The target is a GntR-family transcriptional regulator from Actinomycetes. Its binding site spans several helices, with loops and short stretches of strand alongside them.

The target sequence is: MDSSPAPELFHAPDHDSSTPVFTQLREQLLEAIAAGRARAGDRLPTVRALAERLGVAPNTVAKTFRLLEQEGVVETRRRLGTFVAATSDDPVAAAAERAAGEFVRYCAGLGLTPAETVELVSRAAERPR

The starting design is a helical minibinder of 92 residues: SEDELDAYIEKMFYYFDKGEFEKAYKAAEKAYKVTGNYELLLEKVLEDAEIKYYYYINELEEEEEEEYEEYYKESVPKLIRLLKAPKEEANQ

The predicted pose of the binder on its target:
């Protein structure tokens, strides 16, 4: 009951909630990081394994991983899987990564390329208040 | 609502991947009722399938990769047919 070899990072979502499952799973990982249950370099369960364990579609898990990666919370290493990003143990860096990810998604929705988004941020950072 | 749409799409994929196509169809029907727009719904579904493909392929050994690629290619037309059925019902 209480003897687990690794801490649980994800739990069954609330399917009756108005919050999408992938958003709930994102919040669960962020909470695990904040609580110290997940640390930089920790490997996430595979999409397939997590989907099976939680009883959710693999697409839902993949969307969760994509959202987290866009926010800099996790990083994908080819053929090795998905890992908690190196900056996750630093709350200031983690907050900044989340904000940057949200901004990148917003700019993509406006039709900006990644290069255009980077240039925009550079110009904003150089402007006086 | 967008959250309601995402929930129905998630449910559709859940049943689709299990081969429970009648249940997948019912979820697709509800997603269509929320959007009222077949092209938008199809675009969202195919984007979600592509995201799944990306993360799945990165978790597979080389020999498994080819098998999954064939599954993915076969899944796309099945998804399109599933989504067209709700549209066809709405037009009648």
């Amino acid at each position: 009951m209480d003897s687990s070899p690794a801490p649980e990072l994800f739990h069954a979502p609330d399917h009756d909630s108005s919050t999408p499952v992938f958003t709930q799973l994102r919040e669960q990982l962020l909470e695990a990081i904040a609580a110290g249950r997940a640390r930089a370099g920790d490997r996430l369960p595979t999409v397939r394994a997590l989907a099976e364990r939680l009883g959710v579609a693999p697409n839902t898990v993949a969307k969760t991983f994509r959202l987290l990666e866009q926010e800099g919370v996790v990083e994908t290493r080819r053929r090795l899987g998905t890992f908690v990003a190196a900056t996750s143990d630093d709350p200031v860096a983690a907050a900044a990564e989340r904000a940057a990810g949200e901004f990148v998604r917003y700019c993509a929705g406006l039709g900006l390329t990644p290069a255009e988004t980077v240039e925009l941020v550079s110009r904003a950072a150089e402007r006086p208040r | 609502s967008e959250d309601e749409l995402d929930a129905y799409i998630e449910k559709m994929f859940y049943y689709f991947d299990k081969g429970e196509f009648e249940k997948a169809y019912k979820a697709a029907e509800k997603a269509y009722k929320v959007t009222g727009n077949y092209e938008l719904l199809l675009e969202k579904v195919l984007e979600d399938a592509e995201i799944k493909y990306y993360y799945y392929i990165n978790e597979l050994e080389e020999e498994e990769e080819e098998e999954y690629e064939e599954y993915y290619k076969e899944s796309v037309p099945k998804l399109i047919r599933l989504l067209k059925a709700p549209k066809e019902e709405a037009n009648q």

Binder helix 1 lies against the target's Pro20, Val21 and Phe22 and reaches its Val56 and Ala57. Binder helix 3 runs along the target helix bearing Asn59, Lys63 and Arg66, then continues toward the target's Val47, Arg48 and Arg79. All structures and binding effects here are computed, and none has been tested by experiment. Each round mutates the template, meaning the best design so far.

Round 1 puts histidine in place of Asp48 in binder helix 3, and the variant ranks lower. The aspartate forms a salt bridge with the target's Lys63. Histidine is mostly neutral, so losing that charge pair is a likely cause, although the variant has no reliable binding pose in which to check this.

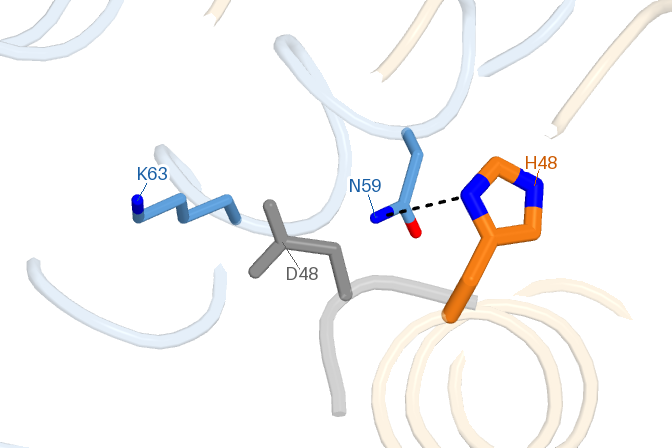
Histidine (orange) in place of binder Asp48 (gray), with target residues Asn59 and Lys63 in blue. Dashes in these pictures mark polar contacts in a single prediction; a bond that most other predictions lack is treated as absent in the text.

Round 2 combines tyrosine in place of Phe13 with leucine in place of Asp17, both in helix 1. Computed binding goes down. In the template, Phe13 rests against the target's Asn59, while Asp17 only grazes target Pro58 and Asn59. The new contacts are uncertain, and the loss cannot be assigned to either mutation.

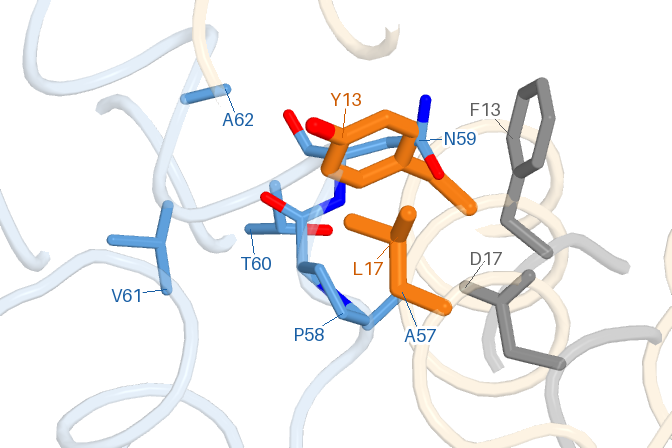
Tyrosine in place of Phe13 and leucine in place of Asp17, overlaid on the template pose near target Pro58 and Asn59.

In round 3, histidine in place of Tyr55 is inferior by the score. This helix 3 tyrosine lies against the target's Ala62, Phe65 and Arg66 and hydrogen bonds to its Glu69. A smaller ring probably cannot both cover that surface and reach the glutamate, though the variant's placement is too uncertain to tell.

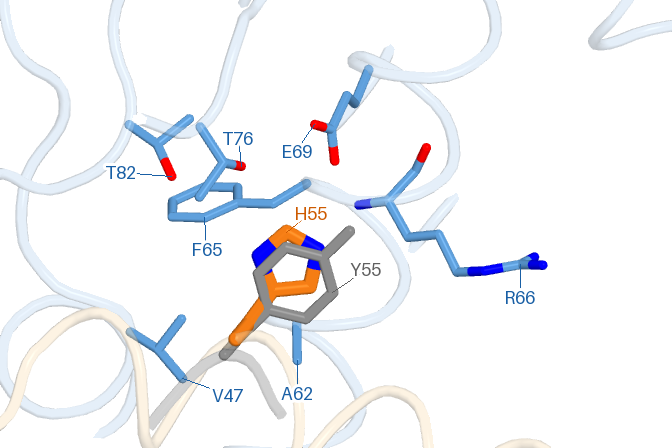
Histidine in place of Tyr55, among target Ala62, Phe65, Arg66 and Glu69.

Round 4 tries leucine in place of Glu10 in helix 1, which is expected to reduce affinity. The glutamate hydrogen bonds to the backbone of target Val21 and Phe22 and touches target Val21 and Thr60. Carboxylates suit the exposed backbone NH groups at the start of a helix. Leucine's side chain cannot accept such bonds, which may be why no dependable pose emerges.

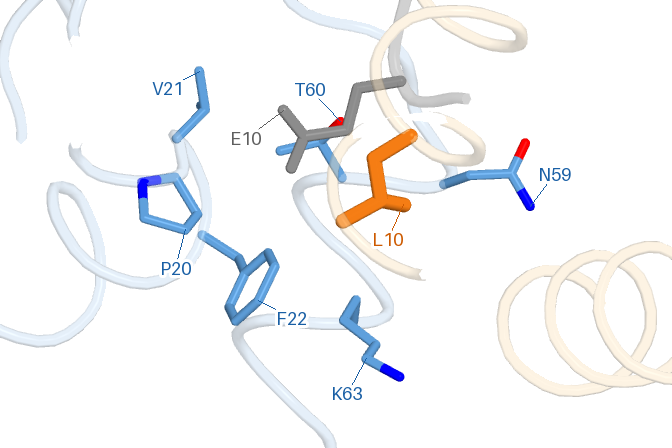
Leucine in place of Glu10, beside target Val21, Phe22 and Thr60.

With arginine in place of Glu59, the round 5 variant ranks lower. From the end of helix 3, Glu59 contacts the target's Thr46 and Val47 and accepts a hydrogen bond from the Val47 backbone. Arginine's contacts are unresolved, but its side chain is a donor and presumably cannot take over that role.

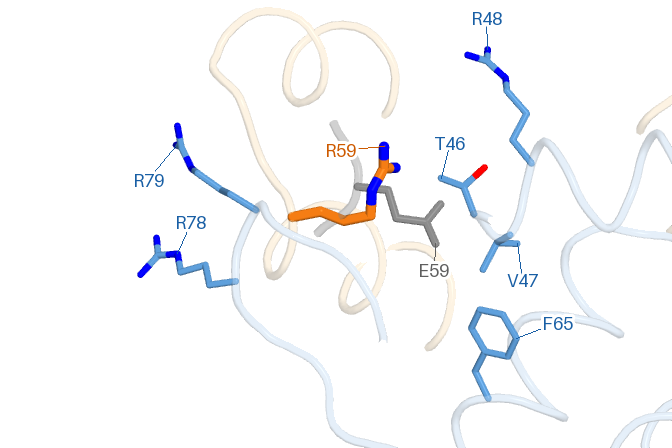
Arginine in place of Glu59, overlaid on the template pose near target Thr46, Val47 and Arg48.

Round 6 puts arginine in place of Tyr55, and computed binding goes down. Arginine could in principle pair with the target's Glu69, but no convincing complex results. As with histidine, the loss suggests that the patch around target Ala62 and Phe65 prefers tyrosine's broad ring and hydroxyl.

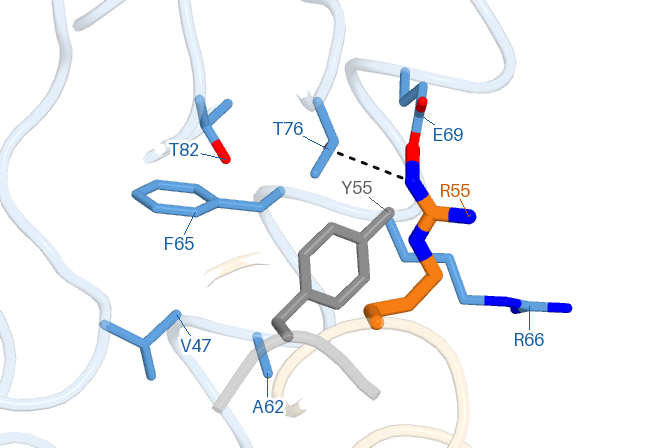
Arginine in place of Tyr55, with target Ala62, Phe65, Arg66 and Glu69.

Lysine in place of Glu59, in round 7, is inferior by the score and leaves the binder's position unclear. Like arginine, lysine removes the acceptor for the target's Val47 backbone. It may also bring positive charge uncomfortably near target Arg48.

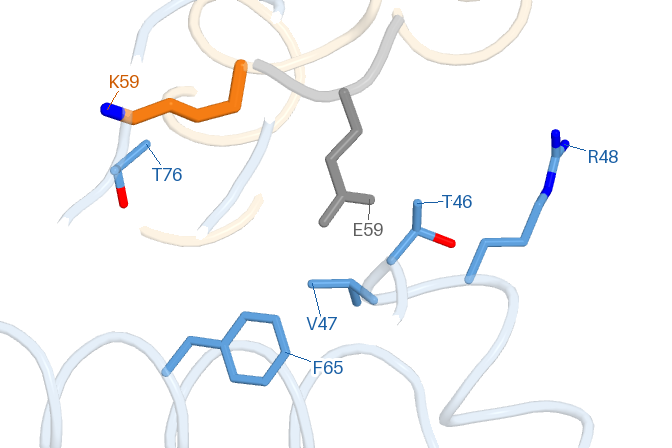
Lysine in place of Glu59, overlaid on the template pose beside target Thr46, Val47 and Arg48.

Round 8 tests tyrosine in place of Glu59, and the design ranks lower, without a trustworthy pose. Tyrosine is neutral, so charge repulsion cannot explain all the losses at this position. Their more likely common cause is removal of the carboxylate that meets the target's Val47 backbone.

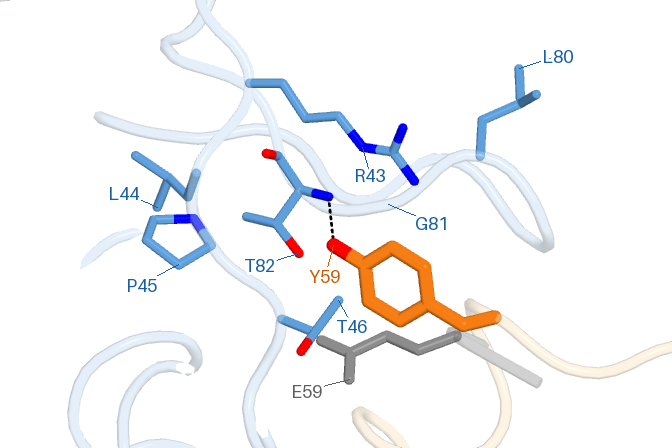
Tyrosine in place of Glu59, shown with target Pro45, Thr46, Leu80 and Thr82.

In round 9, phenylalanine in place of Glu10 is expected to reduce affinity. Where the ring would sit is unclear. Together with the leucine result, this suggests that nonpolar bulk cannot replace hydrogen bonding to the backbone of target Val21 and Phe22, even though their side chains are hydrophobic.

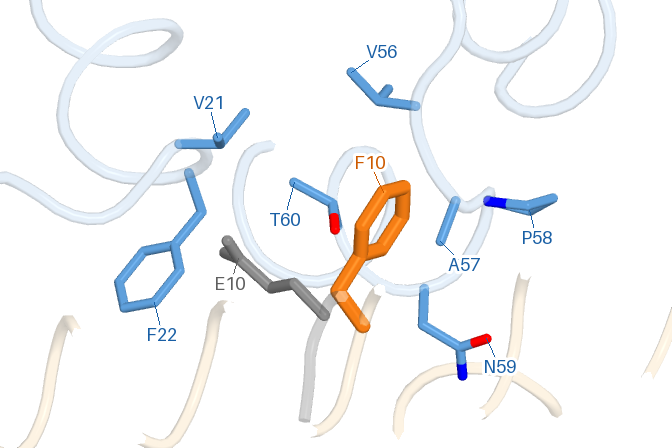
Phenylalanine in place of Glu10, overlaid on the template pose near target Val21, Phe22 and Thr60.

Round 10 pairs glutamine in place of Asp3 with histidine in place of Asp48, and computed binding goes down. Asp3, early in helix 1, touches target Pro20, while Asp48 pairs with target Lys63. The variant cannot be placed reliably. The histidine was unfavorable alone and could account for the result, leaving glutamine's effect unknown.

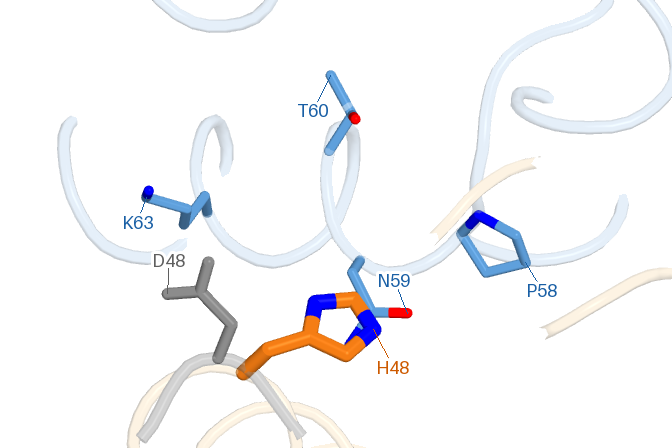
Histidine in place of Asp48, overlaid on the template pose near target Asn59 and Lys63.

Round 11 brings threonine in place of Ala7 and leucine in place of Tyr56. The design ranks higher and becomes the template, carrying both mutations forward. In helix 1, Ala7 has no consistent partner, whereas threonine brushes target Pro20. In helix 3, leucine keeps the tyrosine's contacts with target Val47 and Arg48 but gives up Pro58. An aromatic ring thus appears dispensable there, although neither mutation can be credited separately.

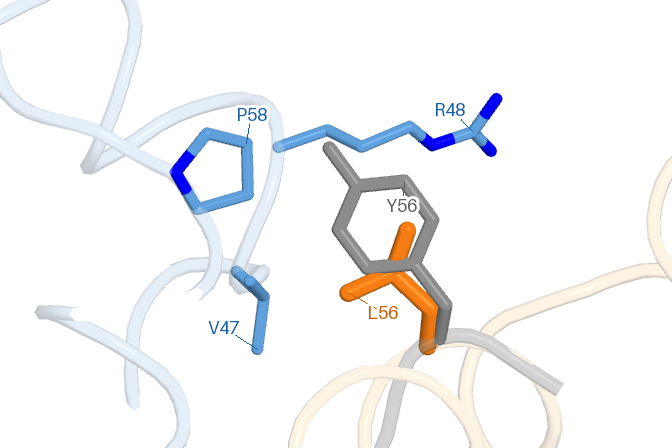
Leucine in place of Tyr56, beside target Val47, Arg48 and Pro58.

Round 12 introduces lysine in place of Ile51 and aspartate in place of Glu61, and the variant is far inferior by the score. Ile51, in helix 3, sits against target Ala62 and Arg66, while Glu61, in a binder loop, scarcely reaches target Arg79. Forcing a charge into a packed spot beside arginine is a plausible cause, but the mutations come together and the new pose is unreliable.

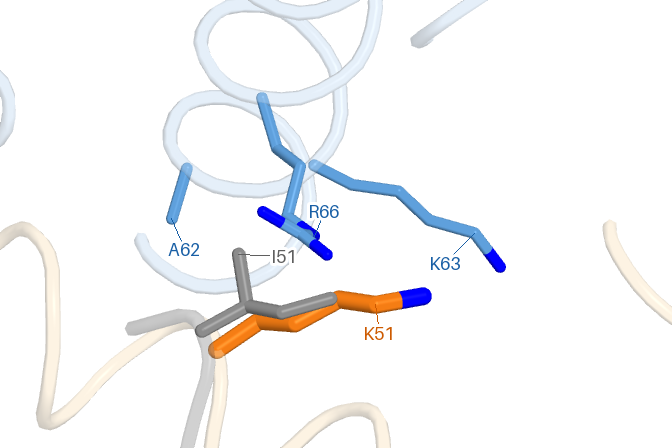
Lysine in place of Ile51, near target Ala62, Lys63 and Arg66.

Serine in place of Asp6 and leucine in place of Phe13 make up round 13, and together they are expected to reduce affinity. Binder Asp6 contacts the target's Pro20 and Phe22 and forms a salt bridge with its Lys63; binder Phe13 meets target Asn59. Lost charge pairing, lost ring packing or both could matter, and no settled pose distinguishes them.

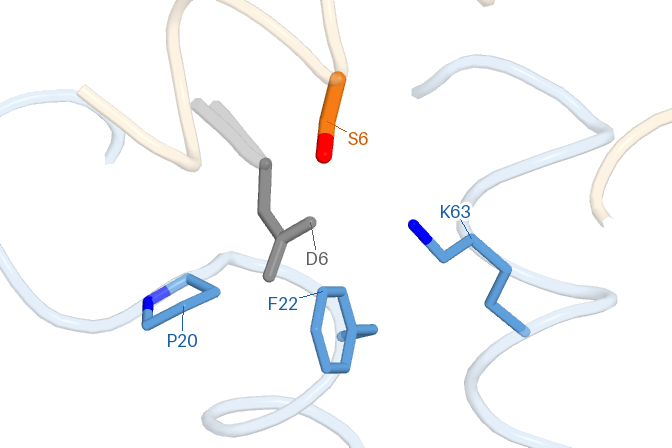
Serine in place of Asp6, with target Pro20, Phe22 and Lys63.

In round 14, leucine in place of Ala49 is superior by the score and joins the template. Both the old and new side chains at this helix 3 position only skim target Asn59, so the contacts do not explain the gain. Better packing within the binder is one possibility.

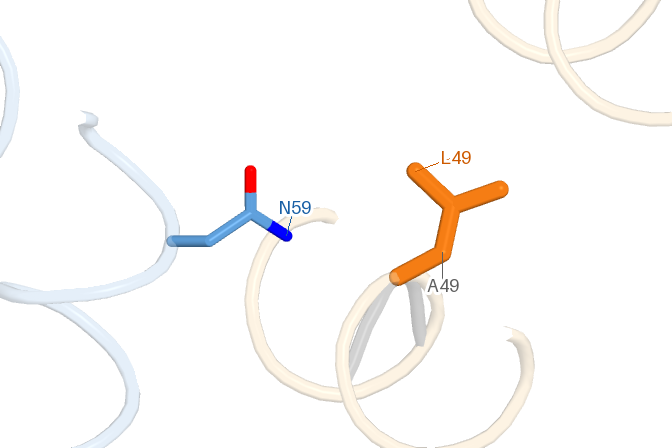
Leucine in place of Ala49, near target Asn59.

Round 15 puts isoleucine in place of Thr7, and computed binding goes up. Threonine makes only glancing contact with the target loop of Ser18, Thr19 and Pro20, whereas isoleucine settles against it. The larger, nonpolar side chain probably fills space that threonine leaves open. Ile7 is carried forward.

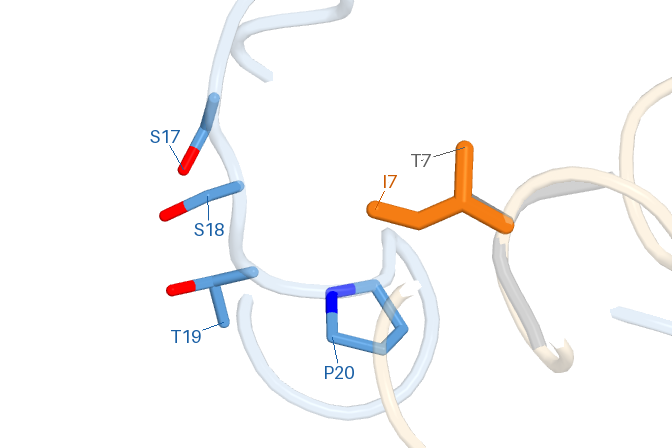
Isoleucine in place of Thr7, beside target Ser18, Thr19 and Pro20.

Round 16 combines valine in place of Ile51 with methionine in place of Lys52. It ranks about the same, so the template stays. Valine keeps contact with target Ala62 and Arg66 but loses Lys63, while methionine adds target Pro58 to the lysine's contact with Asn59. Elsewhere, binder Glu59 gains a salt bridge to target Arg48, and binder Asn58 loses its backbone hydrogen bond to target Arg79. These gains and losses may offset each other.

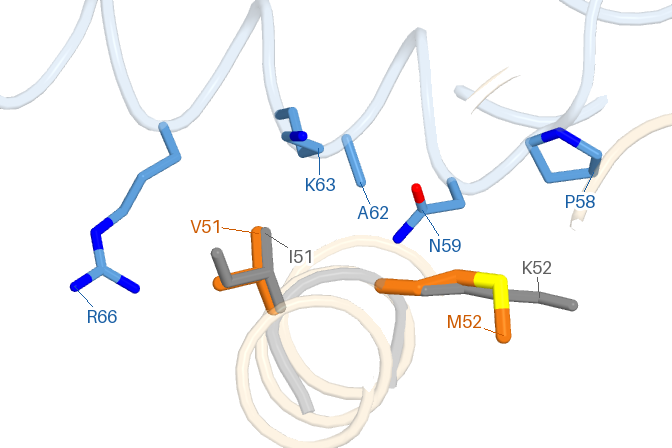
Valine in place of Ile51 and methionine in place of Lys52, with target Pro58, Asn59, Ala62, Lys63 and Arg66.

With leucine in place of Ile51, the round 17 design ranks lower. Leucine retains target Lys63 and Arg66 but loses Ala62, which both isoleucine and valine reach. Branching close to the backbone may therefore fit this spot better. The backbone bond between binder Asn58 and target Arg79 also disappears, but it did so in round 16 without a net penalty.

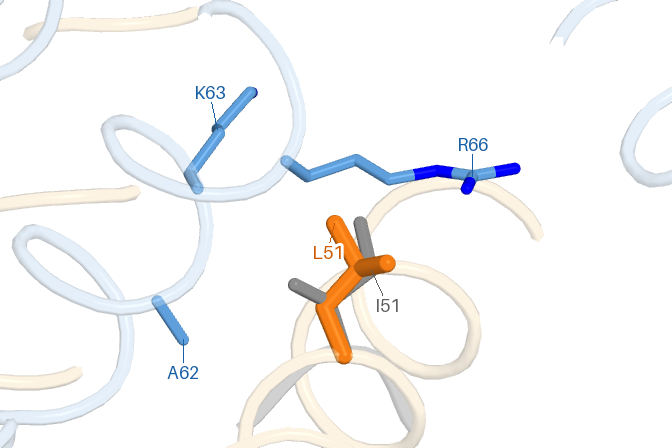
Leucine in place of Ile51, with the template overlaid on the new pose near target Ala62, Lys63 and Arg66.

Round 18 tries alanine in place of Lys52, which is expected to enhance affinity and enters the template. Alanine still contacts target Asn59. Binder Tyr55 gains a hydrogen bond to target Arg66 and binder Leu60 now meets target Arg48, while binder Asn58 loses its backbone bond to target Arg79. Trimming a long, positive side chain may help helix 3 settle against this basic surface.

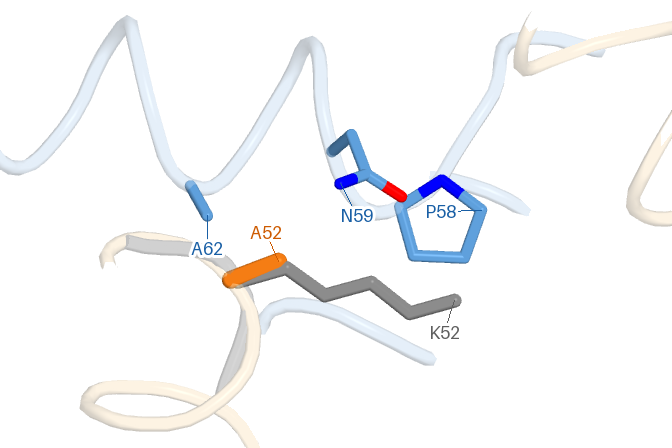
Alanine in place of Lys52, near target Pro58, Asn59 and Ala62.

Round 19 revisits histidine in place of Tyr55 on the updated template, and computed binding goes down. Histidine keeps target Ala62 and Phe65 and adds Val47 and Thr76, while binder Leu56 picks up target Pro58. However, the packing against target Arg66 and the hydrogen bonds to Arg66 and Glu69 are gone. The new contacts apparently do not make up for them.

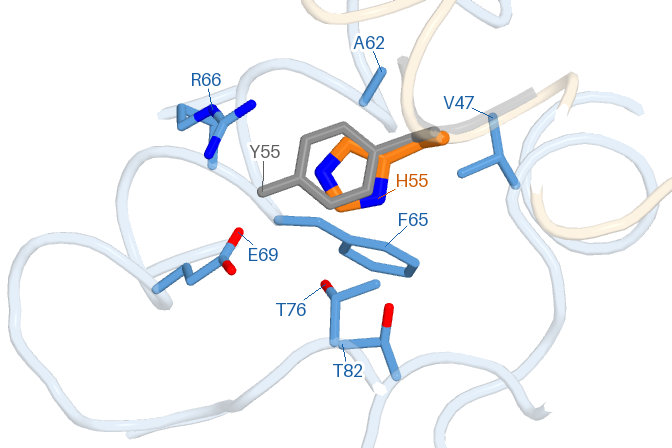
Histidine in place of Tyr55, among target Val47, Phe65, Arg66, Glu69 and Thr76.

The best design overall is the template from round 18: SEDELDIYIEKMFYYFDKGEFEKAYKAAEKAYKVTGNYELLLEKVLEDLEIAYYYLINELEEEEEEEYEEYYKESVPKLIRLLKAPKEEANQ

It carries isoleucine in place of Ala7, leucine in place of Ala49, alanine in place of Lys52 and leucine in place of Tyr56. It ranks far higher than the starting design, and its interface is predicted with confidence.

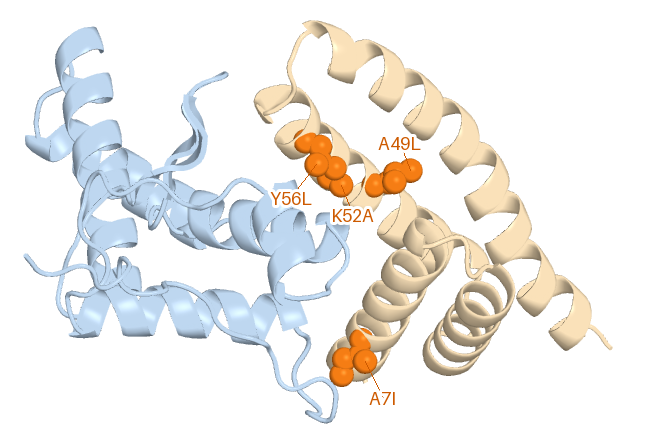
The final complex, with the target pale blue, the binder pale orange and the side chains that differ from the start as orange spheres.

Against this target, the predictions favor a binder with well-placed acidic side chains. Binder Glu10 meets the backbone of target Val21 and Phe22, and binder Glu59 meets that of target Val47 and Arg48. Binder Asp6 and Asp48 pair with target Lys63, though only Asp48 is tested alone. In the final model, binder Glu59 and Glu64 also pair with target Arg48, and binder Glu65 with target Arg79.

Around these charges, the predictions reward close fit. Binder position 55 favors tyrosine, which covers target Ala62 and Phe65 while bonding to Arg66 and Glu69. Isoleucine suits position 51, against target Ala62, and position 7, against the target's Pro20 loop. Alanine is preferred to lysine at 52, leucine serves at 56, and leucine helps at 49 for reasons the contacts leave open. The changes to avoid are trading the backbone-binding glutamates for hydrophobic, aromatic or basic residues, removing the acidic partners of target Lys63, replacing Tyr55 with histidine or arginine, and putting leucine or, probably, a positive charge at position 51.